# Nanobody substitutions at the surface of an MmyB-like domain

The target was the MmyB-like transcription regulator ligand binding domain-containing protein from Actinoplanes.

Target sequence: MPFTSFPIPATLDRPEQEGVSTMERDRVGPLLVRLVERLSDHPAIVFSRSGEVLLRTRSAAVLLAEHRLTEVGVTPGSGLRRYQHTLLGELELHRHVLVDPDEHQVLLFFTTVPGSASDEKLRRLM

Starting nanobody (VHH), numbered sequentially along the chain: DVQLQESGGGLVQAGGSLRLSCAASGSISRFLMLGWWRQAPGKEREFVARILSSGSTYLADSVKGRFTISIDSAENTLALQMNRLKPEDTAVYYCFAINSEQYWGQGTQVTVSS

Folding the sequences together gives this model.
């Protein structure tokens, strides 16, 4: 589903599903497009300044599919957030948010602690 | 599950002010982005404003200088202060929140009479 506007909540309205298209990718500014290209197959999403999804990496689409990943807490002092995933079970991920200063676009991406159980689980998904 | 509920809408004279609030189930601090869109009858949805967890804001040109977006951590709410309201601001206002998915409220009506 291409997002040309924000969806309405499911209880009131059901807009067409989100997705990534060539036209939406063309809206990503030069800084963030280069960063996403270097993130390889890490789970990453770019939002427009108004919150529209402009780009999802394949791994983000698989990991973050509707209702699969739920944040359940944070691990104090570690910078890790705890998640419950419908397919992978418990995950501990670093959540990274970067803001493009010129386009005001927002890059969200996830990494794991190398060698952790979550690292192995995420690699199997990708 | 995330639930968002708007409040504070109503009827106001042109030039007046309103403050909208959006309450979230669970901690509002878990969202990377929160904001407001609006939709007038028969028109396309229009972006109004958003705020990031860092406090960084962005407002549509049509409301810059008149509207202010903020997070009240003590009340666990998102707020939109709307000043110098115009009839063109009449719409249903929806709050939204984003973590890895997008969530929307049910909307609150704002009507600005001339």

All structures were predicted, and the effect of each substitution was estimated from the modelled interface rather than measured.

## CDR1 and the target's strands

The first variant carried L32F in the binder's CDR1, where Leu32 had rested against Leu108 on a target strand. Predicted affinity increased. Phe32 kept that contact and reached target Phe47, Arg95 and Val97, suggesting that the ring covered this largely hydrophobic surface more fully. Elsewhere, binder Ser100 traded packing on target Leu64 for a hydrogen bond to the Leu69 backbone. This variant became the template, the design on which further substitutions were made.

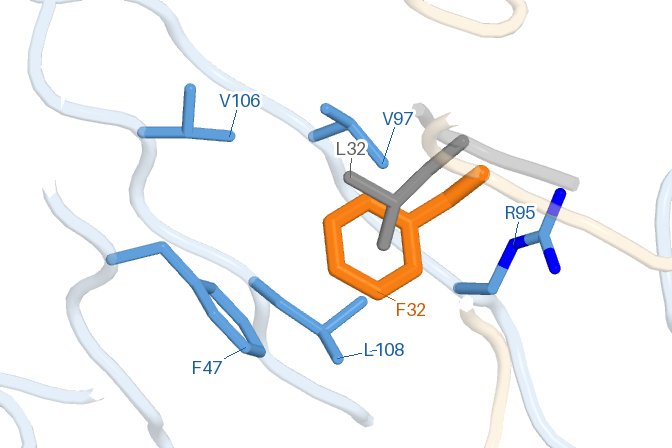
L32F beside target Phe47, Arg95, Val97 and Leu108, with the old side chain gray, the new one orange and target residues blue. Only one of the repeated predictions is pictured each time, with dashes for its possible hydrogen bonds; only those that persist from model to model count as bonds in the text.

F32A+I98L changed that ring together with CDR3 Ile98, both of which touched target Phe47. The pair ranked worse than the template. Ala32 only grazed target Arg95, Val97 and Leu108, while Leu98 lay against Phe47 and Gly51. Lost aromatic packing was a plausible cause, although the two substitutions were not separated.

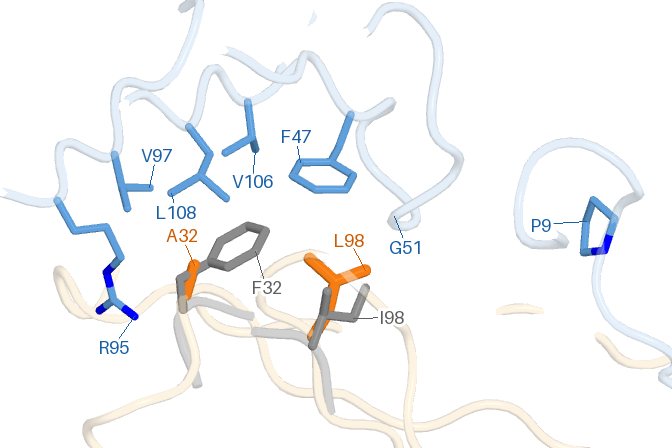
F32A+I98L with target Phe47, Gly51, Arg95, Val97 and Leu108.

R30S replaced a binder arginine that lay against target Glu71 and hydrogen-bonded through its backbone to target Arg95. Predicted affinity was essentially unchanged, and the template kept Arg30. Serine preserved the backbone bond and gave up the Glu71 contact, so the long side chain probably contributed little.

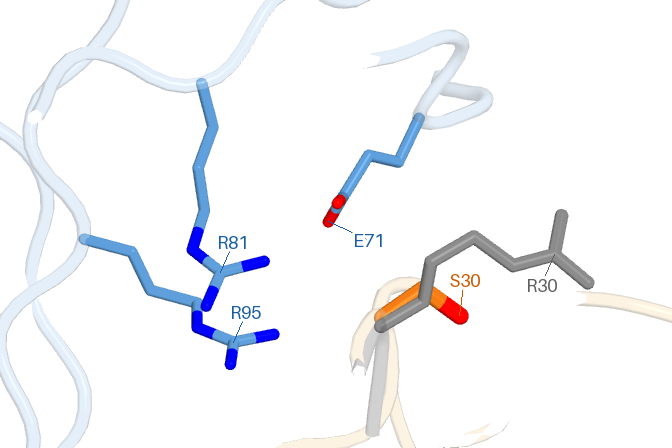
R30S near target Glu71, Arg81 and Arg95.

Binder Met33, nestled against target Phe47, Gly51 and Val106, was changed in M33H. This variant ranked far worse. The complex could not be modelled with confidence, leaving no new contacts to interpret. A rigid, polar imidazole may have been a poor match for a site that accommodated flexible, nonpolar methionine.

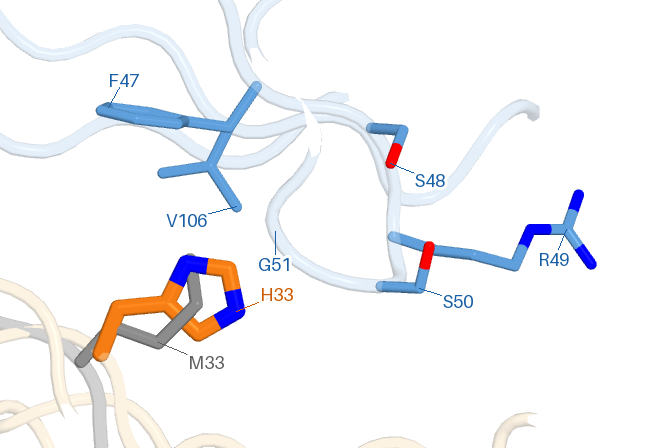
M33H with target Phe47, Gly51 and Val106.

## CDR3 and the aromatic side chains

Q102W placed an indole in CDR3, where Gln102 had only brushed target Pro9. Predicted affinity decreased. Trp102 made contact with target Pro9, Leu12 and Gly51, so the contacts alone did not explain the decline. Touching more of the target did not necessarily improve the fit.

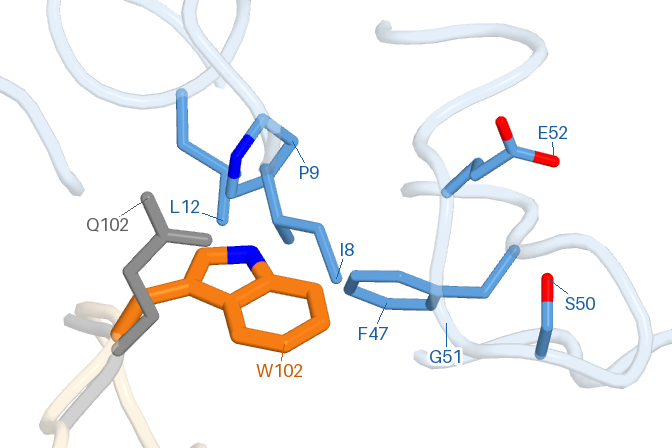
Q102W beside target Pro9, Leu12 and Gly51.

F32Y+Y58R altered two of the binder's aromatic residues. Phe32 had covered target Phe47, Arg95, Val97 and Leu108, while CDR2 Tyr58 had leaned on target Arg49 and His104 and hydrogen-bonded to Arg49. Predicted affinity was far lower, and no reliable binding orientation emerged. A hydroxyl in the hydrophobic patch, a positive charge beside Arg49, or both could have been responsible.

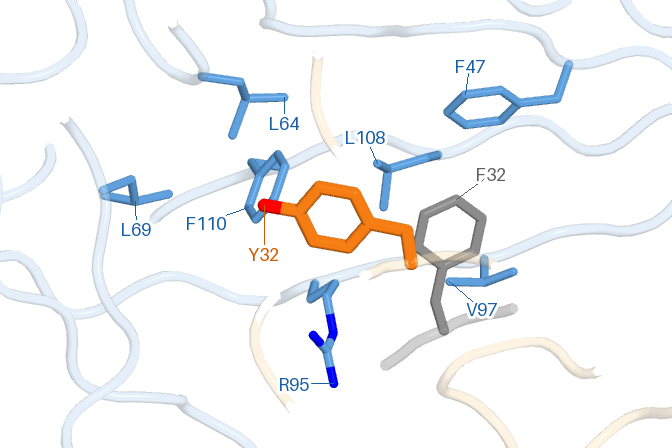
The F32Y substitution among target Phe47, Arg95, Val97 and Leu108.

At the base of CDR3, F96I replaced a phenylalanine in only marginal contact with target Ser50. The variant ranked worse. Ile96 had no consistent target contact and the binder shifted, with its Arg30 leaving target Glu71 and its Arg50 losing the bond to the target Arg49 backbone. Phe96 may therefore have helped indirectly, by supporting the binder's shape.

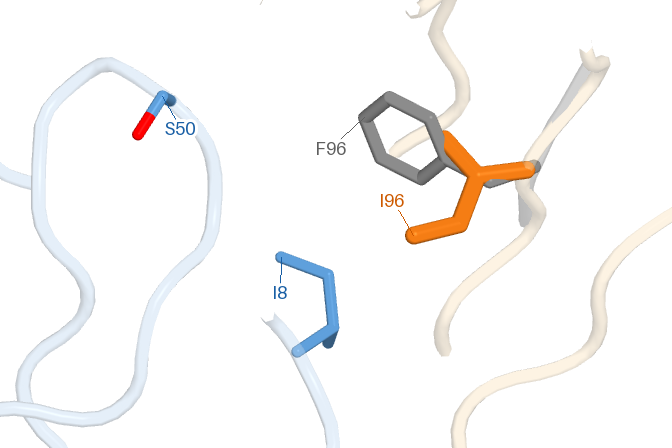
F96I with target Ile8 and Ser50.

## CDR2 and the edge of CDR1

L52Y exchanged the CDR2 leucine that sat against Val106 on a target strand. Predicted affinity decreased sharply. The binder could not be placed confidently, so any explanation was tentative, but the site may have lacked room for a long phenolic side chain.

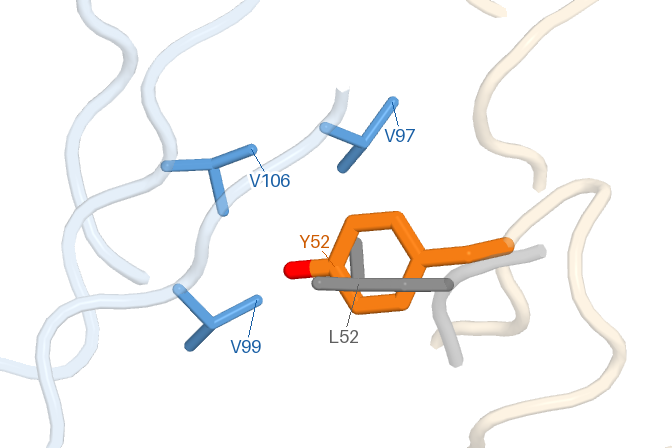
L52Y near target Val97, Val99 and Val106.

R30K+S53N changed binder Arg30, which contacted target Glu71 and Arg95, and Ser53, which just reached Arg95. The pair ranked level with the template and was not carried forward. Lys30 retained arginine's contacts and added a hydrogen bond to the Glu71 backbone, while Asn53 skimmed target Arg81 and Arg95. Polar contacts here may have offered little advantage over contact with water.

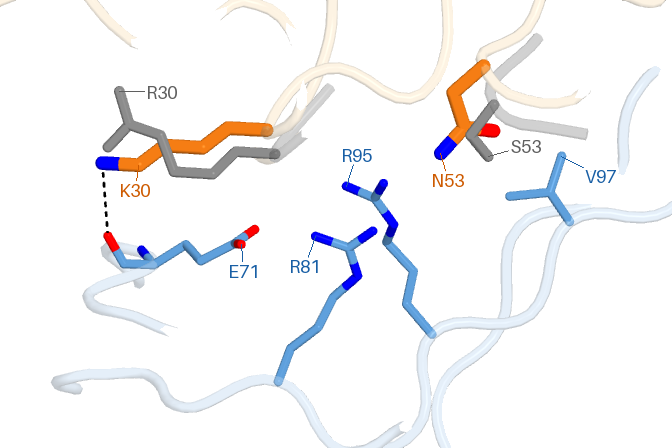
R30K+S53N with target Glu71, Arg81 and Arg95.

In Y58E+I98L, the residues replaced were binder Tyr58, the partner of target Arg49 and His104, and Ile98, which touched target Phe47. The combination ranked far worse. Glu58 formed a salt bridge with Arg49 and a hydrogen bond to His104, and Leu98 met Phe47 and Gly51. However, the binder moved, and its Arg50 lost its bonds to the backbone of target Arg49 and His104. That loss may have outweighed the new charge pair, though neither substitution could be blamed alone.

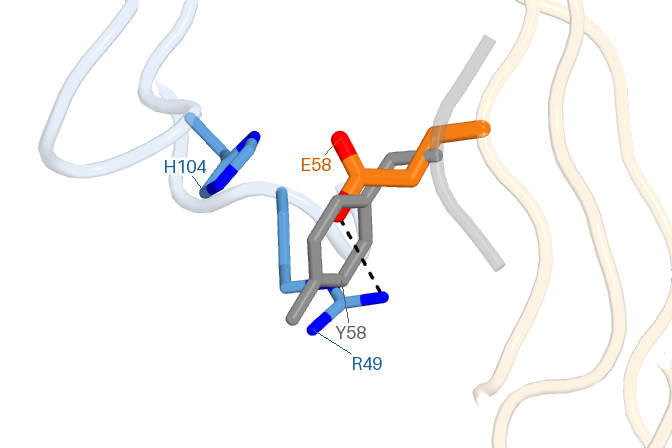
The Y58E substitution beside target Arg49 and His104.

L52N put an amide of similar size in place of the binder leucine touching target Val106. Predicted affinity was much lower. Asn52 made only glancing contact with target Val99 and Val106, and binder Met33 came away from target Phe47. Valine side chains offer no hydrogen-bond partners, which probably made this a poor setting for asparagine.

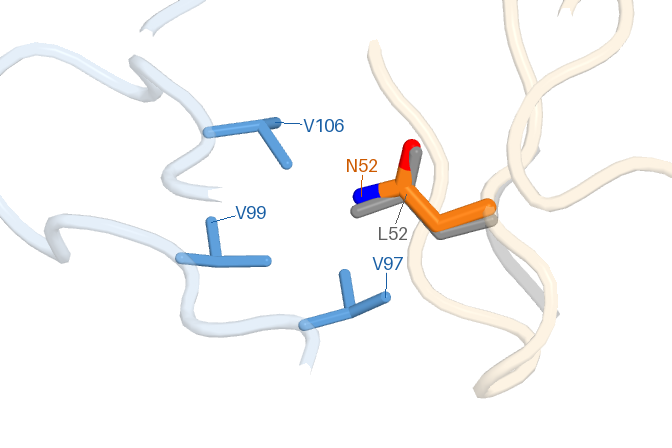
L52N with target Val97, Val99 and Val106.

L52F presented a nonpolar ring at the same contact with target Val106. It too ranked far worse. Phe52 reached target Val99 and Val106, but the binder shifted and its Met33 lost contact with target Gly51 and Val106. Together, the three replacements suggested that position 52 needed both leucine's hydrophobicity and its modest size.

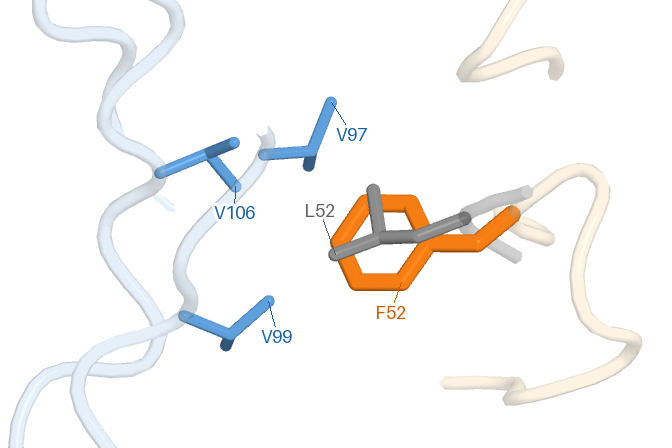
L52F alongside target Val97, Val99 and Val106.

S29G removed the side chain of a CDR1 serine whose backbone hydrogen-bonded to target Arg81. Predicted affinity held about steady, and the template was retained. Gly29 stayed only loosely in touch with target Arg81 and Arg95, implying that the bond had been dispensable.

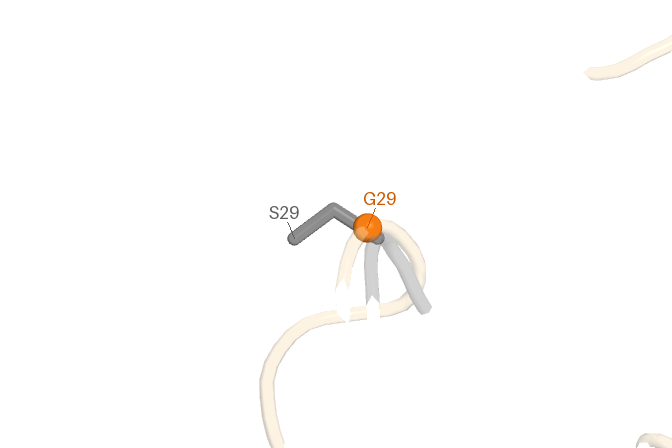
S29G, with no target residue near enough to be drawn.

## The CDR3 loop and its neighbours on the target

S100L+Q102R replaced binder Ser100, which hydrogen-bonded to the target Leu69 backbone, and Gln102, which lightly touched target Pro9. The variant ranked better and became the template, with Phe32 retained. Leu100 settled among target Leu64, Leu69, Thr70, Tyr83 and Phe110. Arg102 formed a salt bridge with target Asp13 and a hydrogen bond to the Gly51 backbone. The binder shifted and shed some contacts, including that of its Met33 with target Phe47. The gain could have come from the nonpolar packing, the new polar bonds or both.

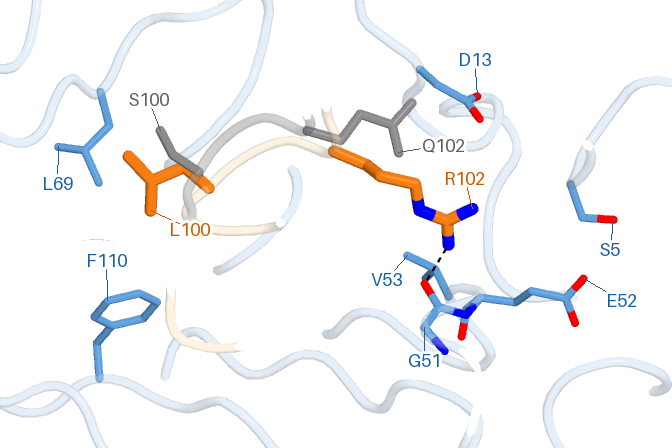
S100L+Q102R with target Asp13, Gly51, Leu69 and Phe110.

On this template, E101I changed a binder glutamate that lay against target His67 and hydrogen-bonded to it. The ranking was about the same, and Glu101 was kept. Ile101 still touched His67 in a shifted complex, so neither the charge nor the hydrogen bond appeared essential.

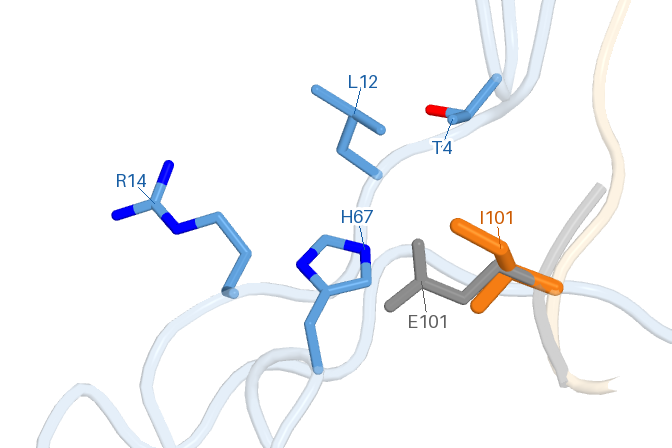
E101I near target Thr4, Leu12, Arg14 and His67.

Back in CDR2, S53E introduced an acid where serine had scarcely reached target Arg95. Predicted affinity showed no clear change, and the substitution was not adopted. Glu53 formed a salt bridge with Arg95, the binder moved, and its Leu52 picked up target Val99. The cost of stripping water from the charges may have cancelled their attraction.

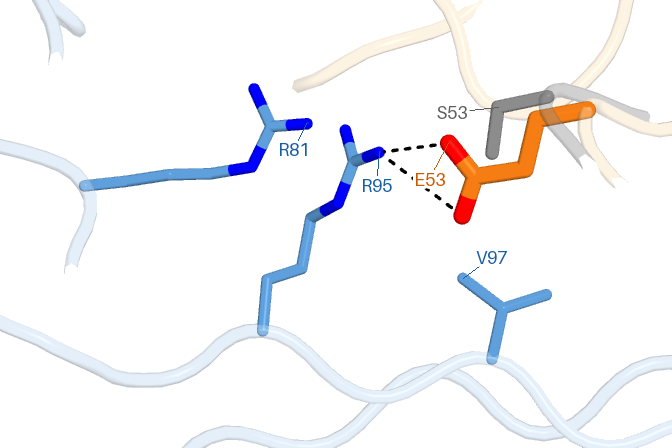
S53E with target Arg81, Arg95 and Val97.

I98W enlarged the CDR3 residue that rested on target Phe47 and Gly51. Predicted affinity was higher, making this the template. Trp98 lay against target Phe47 and Val53 and hydrogen-bonded to the Gly51 backbone, while binder Met33 regained target Phe47 and lost Val106. The indole probably suited the site because it combined a broad nonpolar face with a hydrogen-bond donor.

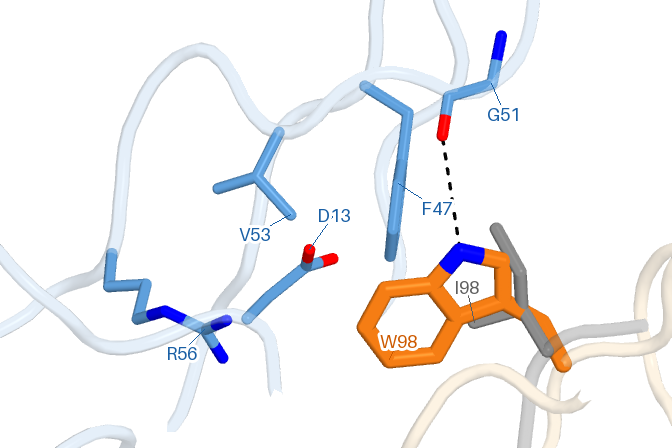
I98W beside target Phe47, Gly51 and Val53.

L100Y replaced the binder leucine surrounded by target Leu64, Leu69, Thr70 and Tyr83. Predicted affinity decreased, so Leu100 stayed. Of those partners, Tyr100 kept only Leu64, on a target helix. Its longer, flat side chain apparently could not fit where branched leucine had.

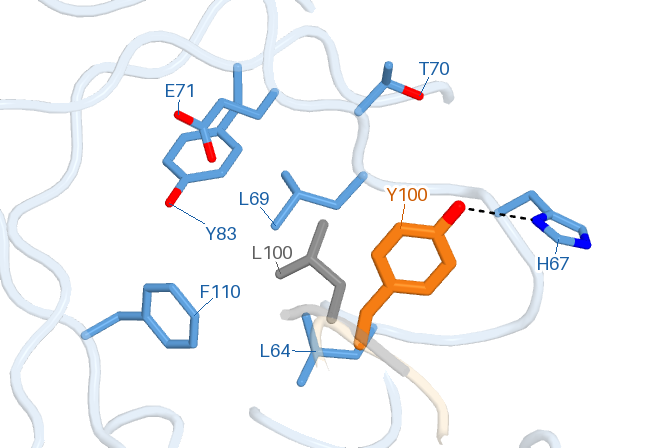
L100Y among target Leu64, Leu69, Thr70 and Tyr83.

## The whole interface

The best design was L32F+I98W+S100L+Q102R. It ranked far better than the starting nanobody, and its interface was predicted with confidence.

Final sequence: DVQLQESGGGLVQAGGSLRLSCAASGSISRFFMLGWWRQAPGKEREFVARILSSGSTYLADSVKGRFTISIDSAENTLALQMNRLKPEDTAVYYCFAWNLERYWGQGTQVTVSS

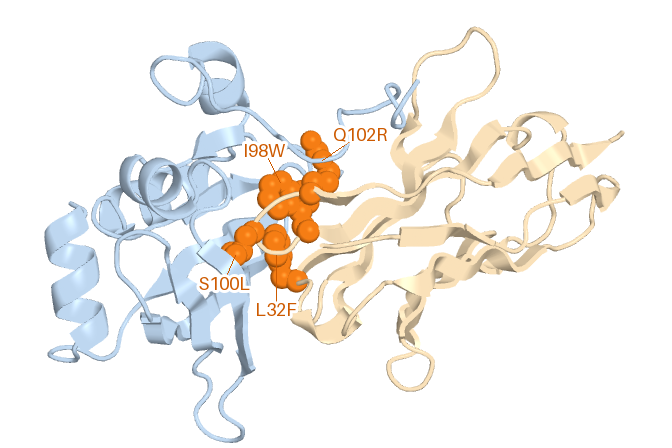
The final complex, with the target pale blue, the binder pale orange and the side chains that differ from the start as orange spheres.

The predictions favored a binder that covered the target's hydrophobic surface with closely fitted side chains. Aromatic residues suited the area around target Phe47, with binder Phe32 extending to target Val97 and Leu108, and binder Trp98 to target Val53 and the Gly51 backbone. Nonaromatic, nonpolar residues were preferred at other sites: Met33 by target Phe47 and Gly51, Leu52 on target Val106, and Leu100 between target Leu64 and Tyr83. Arg102 was favored only in company with Leu100, and its salt bridge was not among the final design's contacts, so its own value remained uncertain.

Around this core, the favored design kept binder Arg50 bonded to the backbone of target Arg49 and His104, with binder Tyr58 lying against the same residues. Its framework residues Trp37, Arg45, Phe47 and Trp104 met the target loops bearing Ile8, Ser50 and Glu52, but were never varied. Binder positions 29, 30, 53 and 101 tolerated the substitutions tried without benefiting from them.

The predictions argued against histidine at binder position 33, an aromatic or polar residue at 52, isoleucine in place of Phe96, tyrosine at 100 and tryptophan at 102. An added salt bridge or hydrogen bond was not sufficient to raise predicted affinity, and every variant that ranked better had also extended the packing on the target's nonpolar surface.